A single methionine on a helix sets the character of this site: a greasy, flexible side chain, exposed on the surface, with charged and polar neighbors around it. It belongs to a RinA-family transcriptional activator from Anaerovibrio, a phage protein of the kind that helps switch on viral genes. The binder is a nanobody, a small single-domain antibody, changed one or two residues at a time, with each substitution made on the best design up to that point, the reference. Every structure and every outcome here is computed; nothing has been measured in a lab.

Target sequence: MRKPADKRIRTVEWVLYNEQVLRVAVEEERERETVDTGKDPTARTAVRHATPIKSLMVEGREILKPEKWLHMLELVHEHIPKGDMKNVLQARYKRREHYRVTCRKLCMSQSKYQNTIRRIREYAQMVAIQEGLIKIVE

Starting binder sequence: EVQLVESGGGQVETGGSLRLSCQASGSISSFYFVAWFRQRPGKEREFVATIFLGFDLTTYGSSVKGRFTISRDNAKSTVYLQMNSLKPEDTAVYYCYASLSGSGSWGQGTQVTVSS

Predicted complex (target, then binder):
Amino acid sequence: MRKPADKRIRTVEWVLYNEQVLRVAVEEERERETVDTGKDPTARTAVRHATPIKSLMVEGREILKPEKWLHMLELVHEHIPKGDMKNVLQARYKRREHYRVTCRKLCMSQSKYQNTIRRIREYAQMVAIQEGLIKIVE
Amino acid sequence: EVQLVESGGGQVETGGSLRLSCQASGSISSFYFVAWFRQRPGKEREFVATIFLGFDLTTYGSSVKGRFTISRDNAKSTVYLQMNSLKPEDTAVYYCYASLSGSGSWGQGTQVTVSS
């Protein structure tokens, strides 16, 4: 029997939690490239924004295609509609709110909260597959 | 264990249409999503389309967007892939995949052949 590996879910989960850390790392890398390549300011400006970053080390984790991961996050946050699923997405991953606080605020059982989280993770995993960030395994 | 059976494949000329069906052995209302993948000759399985059953969202691979439409019929426990304006590069074995409760199931696949 073949299932998506825990490793793939863990990568998607890390990215959901660490959007800002990843965004800052991408911005810092773009600034380093500008300084390192500069002999012609005009050429430097064009070059620093044209080439995708292949990988970054972020908090001891290698993140391949970090800009595509940021795009995956944009899609997830844009496409999940208003309602309980969006509220849980933002509470857990943007605000890092404790689940008991979220359950109380939303009048949501712990069981419904856990199922909602699972649905968010499955959706984010499918977006990552669509964007070529991870592969579906048969 | 949920069983998925694809049907509706076959041979069609370029520009033609086919509708694939993915019928589940039980209610699809508990599924998180159903997706279609395809495996072209000599290639890995690639994403085609997804329908997310918990909210009204469908997504498509770039090569099929505008030509393919994924839909569902809960009463028949079936997800459909309407394939229009077919091209020879759409020739593949098409598989449905359903995700529920942290696991997934694959169908056996259905062959689609688009002749020039």
């Amino acid at each position: 029997m073949r299932k998506p590996a825990d490793k793939r879910i863990r990568t998607v989960e890390w990215v959901l939690y660490n959007e800002q850390v990843l965004r800052v790392a991408v911005e810092e890398e773009r600034e380093r490239e500008t300084v390192d390549t500069g002999k012609d300011p005009t050429a430097r400006t064009a070059v620093r924004h044209a080439t995708p970053i292949k990988s970054l080390m972020v908090e001891g984790r290698e993140i391949l295609k970090p800009e595509k991961w940021l795009h995956m996050l944009e899609l997830v946050h844009e496409h999940i509609p208003k309602g309980d699923m969006k509220n849980v997405l933002q509470a857990r991953y943007k605000r890092r709110e404790h689940y008991r606080v979220t359950c109380r605020k939303l009048c949501m059982s712990q069981s419904k909260y856990q199922n909602t989280i699972r649905r968010i993770r499955e959706y984010a995993q499918m977006v990552a597959i669509q964007e070529g960030l991870i592969k579906i395994v048969e | 264990e949920v069983q998925l059976v694809e049907s509706g494949g076959g041979q069609v000329e370029t520009g033609g249409s086919l509708r694939l069906s993915c019928q589940a052995s039980g209610s699809i209302s508990s599924f998180y999503f159903v997706a279609w993948f395809r495996q072209r000759p000599g290639k890995e399985r690639e994403f085609v389309a997804t329908i997310f059953l918990g909210f009204d969202l469908t997504t498509y691979g770039s090569s099929v967007k505008g030509r393919f439409t994924i839909s569902r019929d809960n009463a028949k426990s079936t997800v459909y892939l309407q394939m229009n304006s077919l091209k020879p590069e759409d020739t593949a074995v098409y598989y449905c995949y359903a995700s529920l409760s942290g696991s997934g199931s694959w169908g056996q696949g259905t062959q689609v052949t688009v002749s020039s």

Residues are numbered straight along each chain, not by an antibody scheme. The methionine is M126. In the starting model, four binder phenylalanines crowd it: F33 in the first loop (CDR1), F52 in the second (CDR2), and F37 and F47 in the framework. Nearby on the target, Y123 and H79 meet CDR2, while R118, R119 and E122 face CDR1 and the third loop, CDR3. At the target's tail end, K135 and E138 form salt bridges with the binder's E44 and R45, and I136 lies against Y97 and W106.

## Round 1: positions 31 and 33

If you make F to L at position 31 and F to H at position 33 in this binder, predicted binding to the target goes down. The starting design remains the reference.

Both residues are in CDR1. F31 only grazes the target's R119, and so does the leucine. F33 lies against E122 and M126, and the histidine still reaches both. The likelier weak point is H33, since histidine is more polar than phenylalanine and probably suits M126 less well. The model also loses the salt bridge between the binder's R45 and the target's E138, so the pair can't be cleanly separated.

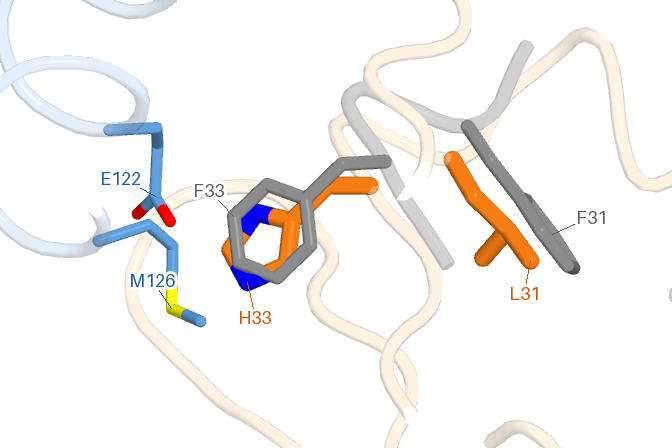
Close-up of F31L and F33H, with the old side chains in gray, the new ones in orange, and the target's E122 and M126 in blue. Each close-up shows one of several predicted models, with close polar atoms joined by dashes; some don't hold up in repeat predictions, and the text doesn't count them.

## Round 2: positions 32 and 101

If Y to L at position 32 and S to R at position 101 are made, the binder is predicted to bind the target about equally well. The reference does not change.

Y32, in CDR1, hydrogen-bonds to the target's N115 and lies across R118, R119 and E122. Leucine gives up the hydrogen bond and the R118 contact but stays against the other two. In CDR3, S101 has only a glancing contact with R118; the arginine adds a light touch on E122. The backbone of the binder's G102 also picks up a hydrogen bond to E122, which may help offset what Y32 gave up.

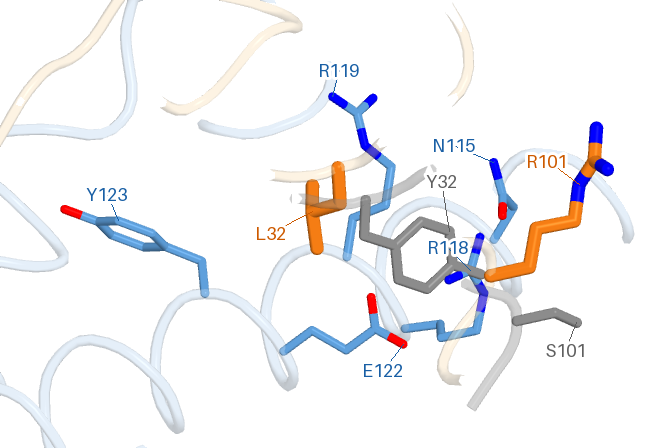
Close-up of Y32L and S101R, with the target's N115, R118, R119, E122 and Y123.

## Round 3: positions 97 and 101

With Y to H at position 97 and S to N at position 101 installed, the binder is predicted to prove roughly equivalent to the reference, which stays in place.

Y97 is a CDR3 residue resting on I136 near the target's tail. Histidine is smaller and more polar, and its contact there becomes slight. N101 reaches a little further than serine did, lightly touching N115, R118 and E122. One contact thins while another spreads, and the contacts alone don't show whether these cancel or simply matter little.

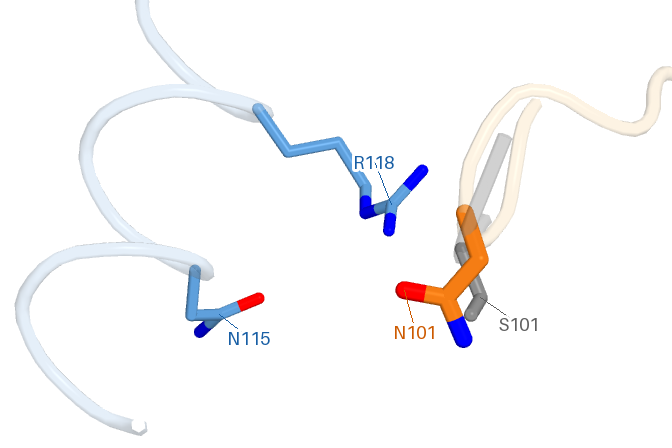
Close-up of S101N, with the target's N115 and R118.

## Round 4: positions 54 and 57

In terms of predicted binding, G to E at position 54 together with L to Q at position 57 is an improvement over the reference. Both are carried forward, and this design becomes the new reference.

Both sit in CDR2. G54 has no side chain to offer and only brushes R119; the glutamate forms a salt bridge with that arginine. L57 lies against H79 and Y123. Glutamine keeps the Y123 contact and adds hydrogen bonds to Y123 and to the backbone of H79. The likely reason is that charged and polar partners on the target now have matching groups on the binder, though this round can't divide the credit.

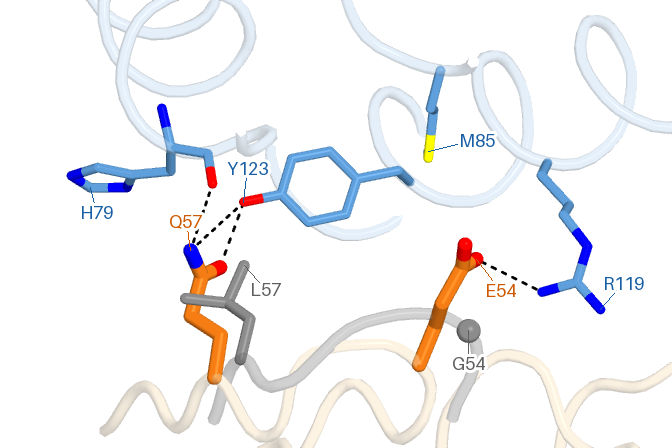
Close-up of G54E and L57Q, with the target's H79, M85, R119 and Y123.

## Round 5: positions 33 and 59

Predicted affinity annotation (F to V at position 33, T to I at position 59): a large decline from the reference. Neither substitution is kept.

V33 still touches M126, but with a smaller side chain that has no aromatic ring. T59, at the far end of CDR2, hydrogen-bonds to the target's Q130; isoleucine lies against Q130 but cannot make that bond with its side chain. Hydrogen bonds from the binder's T50 and Q57 vanish as well. The loss of polar pairing is a plausible cause, with the smaller residue at 33 perhaps adding to it.

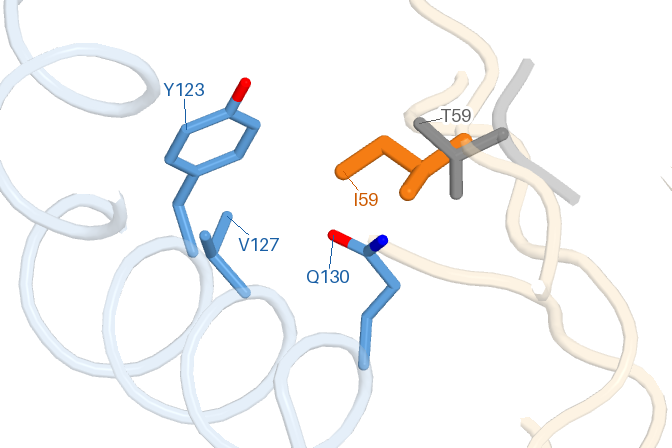
Close-up of T59I, with the target's Y123, V127 and Q130.

## Round 6: positions 54 and 57

Entry — E to S at position 54 and Q to L at position 57, binder against the target: a predicted regression from the reference, which holds.

Serine is short and uncharged, so the salt bridge with R119 goes and only a faint contact is left. L57 returns to lying against H79 and Y123, without glutamine's hydrogen bonds. This nearly reverses the step that set the current reference, and the prediction reverses with it. That supports the value of the polar pair, but still as a pair.

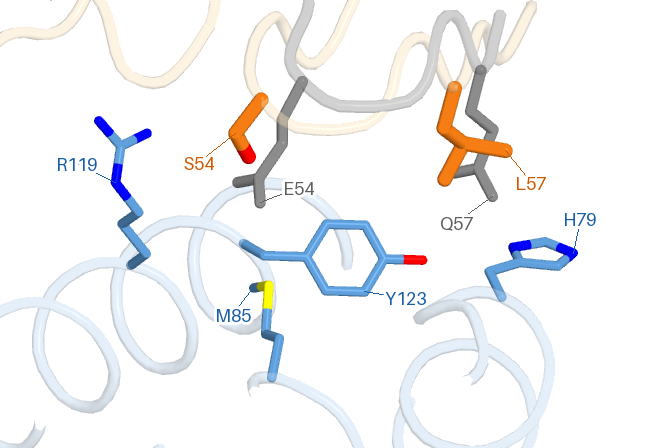
Close-up of E54S and Q57L, with the target's H79, M85, R119 and Y123.

## Round 7: positions 52 and 97

If you make F to M at position 52 and Y to W at position 97 in this binder, predicted binding to the target goes down sharply. The reference is unchanged.

F52, in CDR2, bridges Y123 and M126. Methionine keeps Y123 but trades M126 for M85. In CDR3, W97 leaves I136 and lies against M126 instead. The whole binder shifts in the model, and contacts from R45, T50 and F55 disappear. Tryptophan's extra bulk may be hard to fit beside I136, but with the pose moving, neither change can be blamed alone.

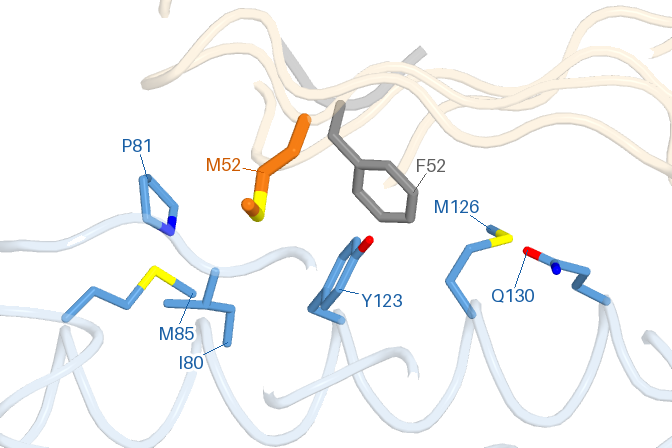
Close-up of F52M, with the target's I80, P81, M85, Y123, M126 and Q130.

## Round 8: positions 52 and 54

If F to H at position 52 and E to D at position 54 are made, the binder is predicted to bind the target far worse. Both are set aside.

D54 keeps its negative charge and its salt bridge with R119. H52 keeps Y123 but no longer reaches M126, and hydrogen bonds from T50, Q57 and T59 are lost nearby. Since the salt bridge survives, the more polar residue at 52 looks like the likelier problem, although the shorter acid at 54 is not cleared.

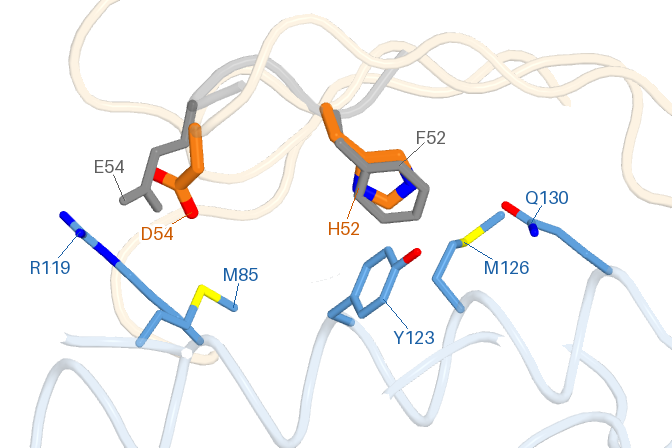
Close-up of F52H and E54D, with the target's M85, R119, Y123, M126 and Q130.

## Round 9: positions 97 and 99

With Y to G at position 97 and S to D at position 99 installed, the binder is predicted to prove far inferior to the reference, which stays.

Glycine removes the side chain that rested on I136. S99, also in CDR3, hydrogen-bonds to E122; aspartate puts a negative charge close to that negative glutamate. Repulsion between like charges is a reasonable explanation. The model settles into a different pose, however, so a contact-by-contact comparison says less than usual.

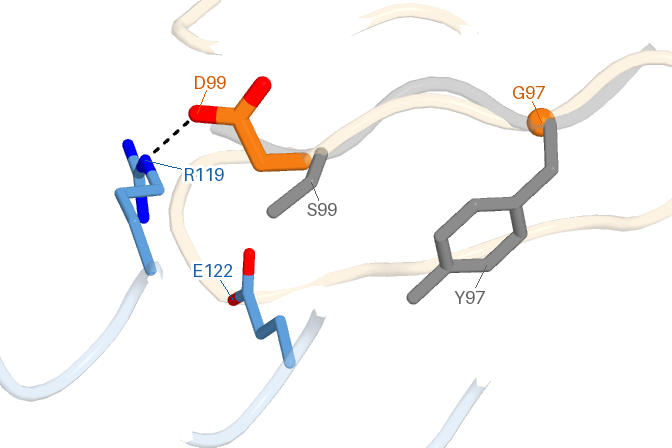
Close-up of Y97G and S99D, with the old binder laid onto the new pose and the target's R119 and E122 shown.

## Round 10: positions 59 and 99

In terms of predicted binding, T to D at position 59 together with S to Y at position 99 is a large step backward from the reference. Neither is carried forward.

D59 still sits against Q130 but loses threonine's hydrogen bond. Y99 lies against E122, again without the hydrogen bond serine made. T50 also loses its contacts with M126 and Q130. Tyrosine is much larger than serine, so crowding at 99 may contribute, but the two substitutions are not separated here.

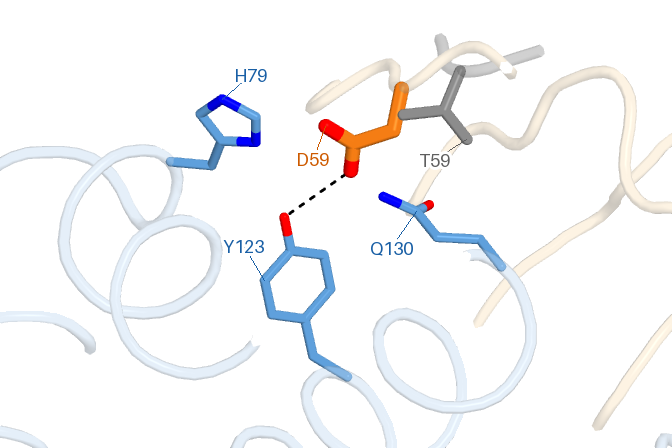
Close-up of T59D, with the target's H79, Y123 and Q130.

## Round 11: positions 32 and 97

Predicted affinity annotation (Y to S at position 32, Y to F at position 97): a decline from the reference, which is retained.

F97 differs from tyrosine only by a hydroxyl group and still rests on I136. S32 changes more: it gains a hydrogen bond to E122 but loses the one to N115 and the broad contact with R118, R119 and E122. Leucine at 32 also gave up the N115 bond, with little predicted effect, so the missing bulk is the more likely concern.

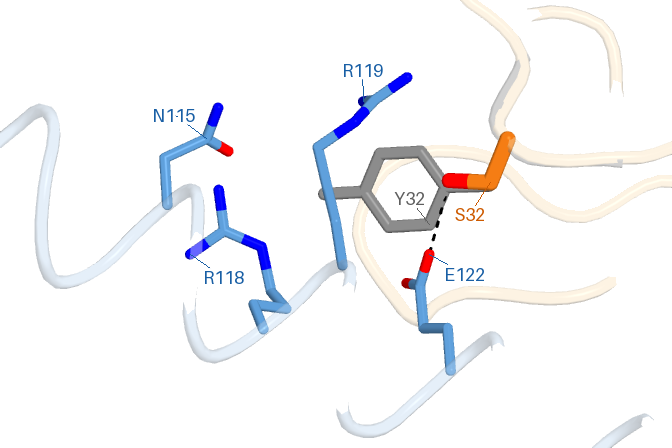
Close-up of Y32S, with the target's N115, R118, R119 and E122.

## Round 12: positions 33 and 102

Entry — F to V at position 33 and G to Y at position 102, binder against the target: a predicted regression from the reference. Both are dropped.

Y102 brings a large aromatic side chain to CDR3. It lies against R121, while its backbone hydrogen-bonds to E122. Valine at 33 keeps some contact with M126, but F47 and T50 both lose theirs. The new contacts evidently don't compensate in the prediction, and thinner hydrophobic cover around M126 is a likely reason.

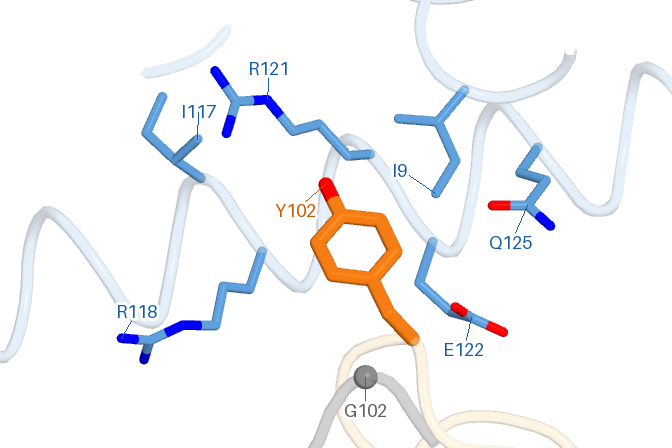
Close-up of G102Y, with the target's I9, I117, R118, R121, E122 and Q125.

## Round 13: positions 55 and 57

If you make F to M at position 55 and Q to V at position 57 in this binder, predicted binding to the target goes down. The reference carries on as before.

F55, in CDR2, rests on P81 and Y123. Methionine touches those and adds I80 and M85, so position 55 gains neighbors. V57 is another matter: it cannot form glutamine's side-chain hydrogen bonds, and only a light contact with H79 remains. The loss of polarity at 57 is the more likely cause, though the loss of the aromatic ring at 55 could contribute.

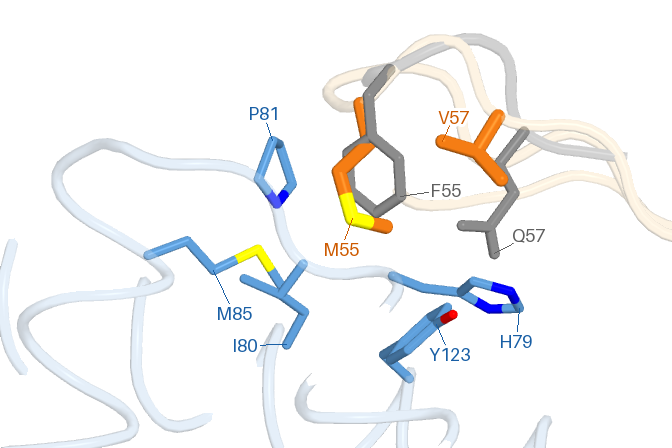
Close-up of F55M and Q57V, with the target's H79, I80, P81, M85 and Y123.

## Round 14: positions 33 and 54

If F to V at position 33 and E to V at position 54 are made, the binder is predicted to bind the target far worse. The reference stays put.

V54 has no charge to pair with R119, and its side chain has no steady contact with the target. V33 still touches M126, but F47 no longer does. A hydrogen bond from the backbone of G102 to E122 appears without rescuing the prediction. Losing the opposite charge across from R119 is the simplest explanation, with the smaller residue at 33 a possible partner in the decline.

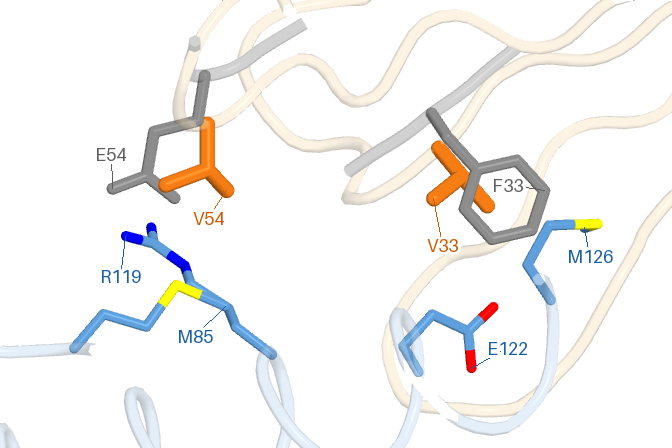
Close-up of F33V and E54V, with the target's M85, R119, E122 and M126.

## Round 15: positions 55 and 101

With F to T at position 55 and S to Q at position 101 installed, the binder is predicted to prove far inferior to the reference. Neither substitution stays.

T55 is small and partly polar; it keeps P81 but loses Y123. Q101 settles against N115. The binder shifts in the model: F33 and F52 find new neighbors, while Y32, F37 and T50 each lose a contact. Replacing a large aromatic residue with a small one at 55 may well loosen this end of CDR2, but Q101 could also share in the shift.

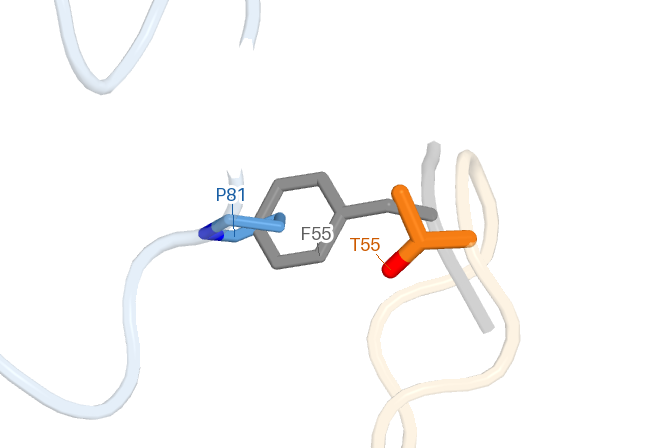
Close-up of F55T, with the old binder laid onto the new pose and the target's P81 shown.

## Round 16: positions 50 and 52

In terms of predicted binding, T to D at position 50 together with F to M at position 52 is a large step backward from the reference, which remains.

T50, at the start of CDR2, sits against M126 and hydrogen-bonds to Q130. Aspartate loses that bond and barely meets M126. M52 again exchanges M126 for M85, as it did beside W97. A charged side chain is a poor match for a greasy methionine, which may explain part of the drop; the loss of F52 may explain the rest.

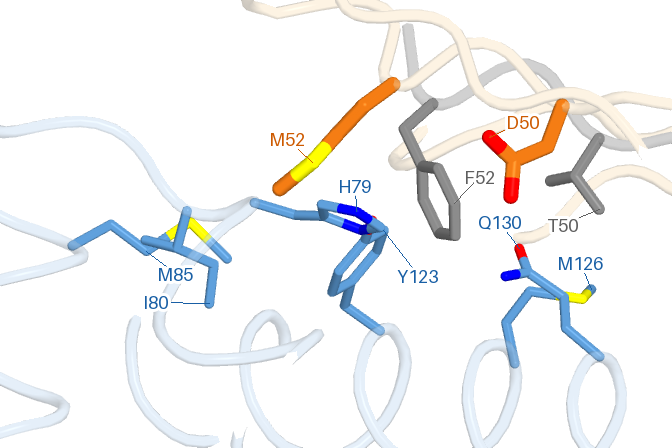
Close-up of T50D and F52M, with the target's H79, I80, M85, Y123, M126 and Q130.

## Round 17: positions 101 and 104

Predicted affinity annotation (S to N at position 101, G to Y at position 104): an improvement over the reference. Both are carried forward into a new reference.

G104, in CDR3, has no steady contact with the target. Tyrosine there lies against E122 and hydrogen-bonds to it. N101 only brushes R118, much as serine did. Y32 now hydrogen-bonds to the backbone of R119, while T50 loses its bond to Q130. Y104 is the likelier source of the gain because it supplies the new contacts, but it was not tried alone.

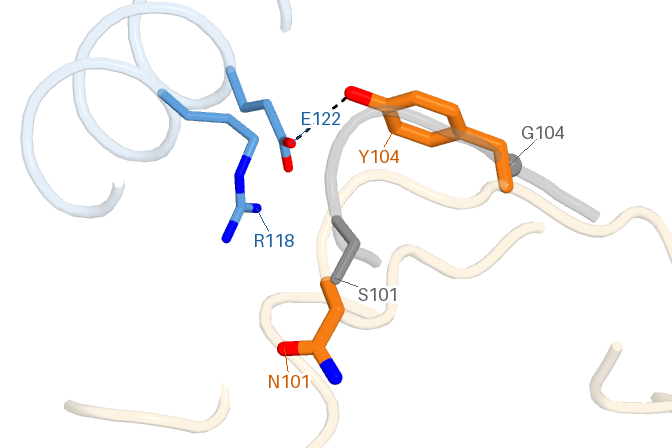
Close-up of S101N and G104Y, with the target's R118 and E122.

## Round 18: positions 53 and 57

Entry — L to I at position 53 and Q to L at position 57, binder against the target: a predicted regression from the reference, which is kept.

Position 53 has no steady contact with the target before or after, and the swap is between two similar greasy residues. L57 once more lies against H79 and Y123 without glutamine's hydrogen bonds, and F55 loses its contact with Y123. The missing polar contacts at 57 are the likeliest reason, although I53 could have a subtle effect on the loop.

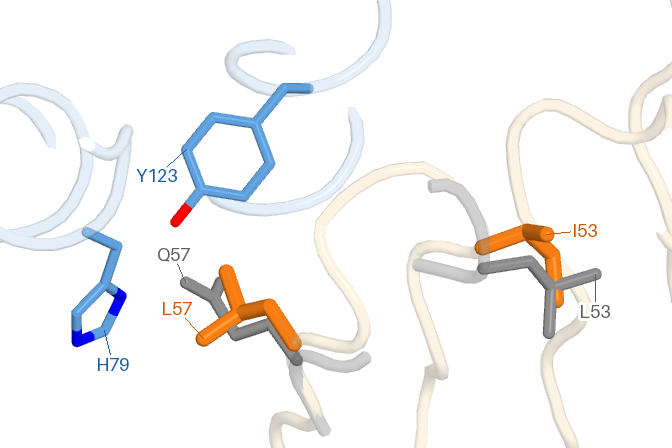
Close-up of L53I and Q57L, with the target's H79 and Y123.

## The final design

The best design overall is the reference from the round at positions 101 and 104. It differs from the start by E54, Q57, N101 and Y104, and it is predicted to bind far better than the starting design.

Final binder sequence: EVQLVESGGGQVETGGSLRLSCQASGSISSFYFVAWFRQRPGKEREFVATIFLEFDQTTYGSSVKGRFTISRDNAKSTVYLQMNSLKPEDTAVYYCYASLNGSYSWGQGTQVTVSS

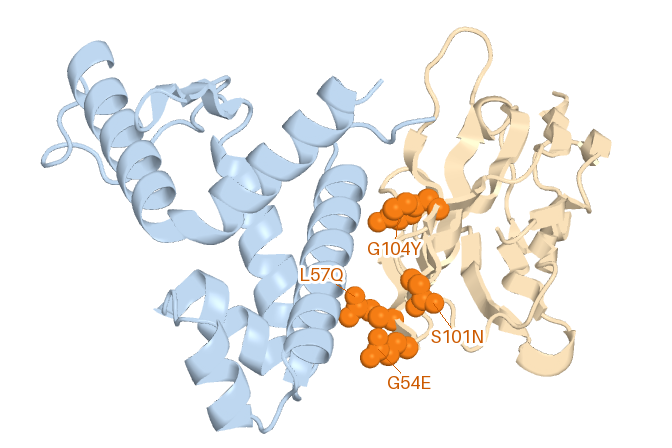
The whole final complex, with the target in pale blue, the binder in pale orange, and the side chains that differ from the start as orange spheres.

## What this target wants from a binder

The predictions favor a greasy, aromatic center around M126. Phenylalanine at 33 and 52 comes out ahead of every replacement tried: valine or histidine at 33, methionine or histidine at 52. F55, against P81 and Y123, follows the same pattern. All of these tests came with a second substitution, so the trend is firmer than any single case. F37 and F47 also cover M126 but were never varied.

Around that center, the predictions favor polar and charged partners. Position 54 suits an acid facing R119, with glutamate the best supported. Position 57 suits glutamine, which can hydrogen-bond to Y123 and the backbone of H79; leucine and valine both fare worse there, always in company. T59 and S99 are best left as small residues able to hydrogen-bond to Q130 and E122. Near E122, tyrosine at 104 looks helpful, while an added acid at 99 looks risky.

Some positions appear more forgiving. Y32 seems to need bulk more than one particular hydrogen bond, and 101 accepts arginine or asparagine in some combinations. At 97, a ring that rests on I136 is a sensible default, though histidine cost little in an earlier background. At the target's tail, E44, R45 and W106 hold steady contacts in the final model, but no substitution tested them.

What to avoid, on these predictions, is shrinking the aromatic residues, placing polar or charged groups against M126, and giving up the polar contacts of CDR2 for greasy ones.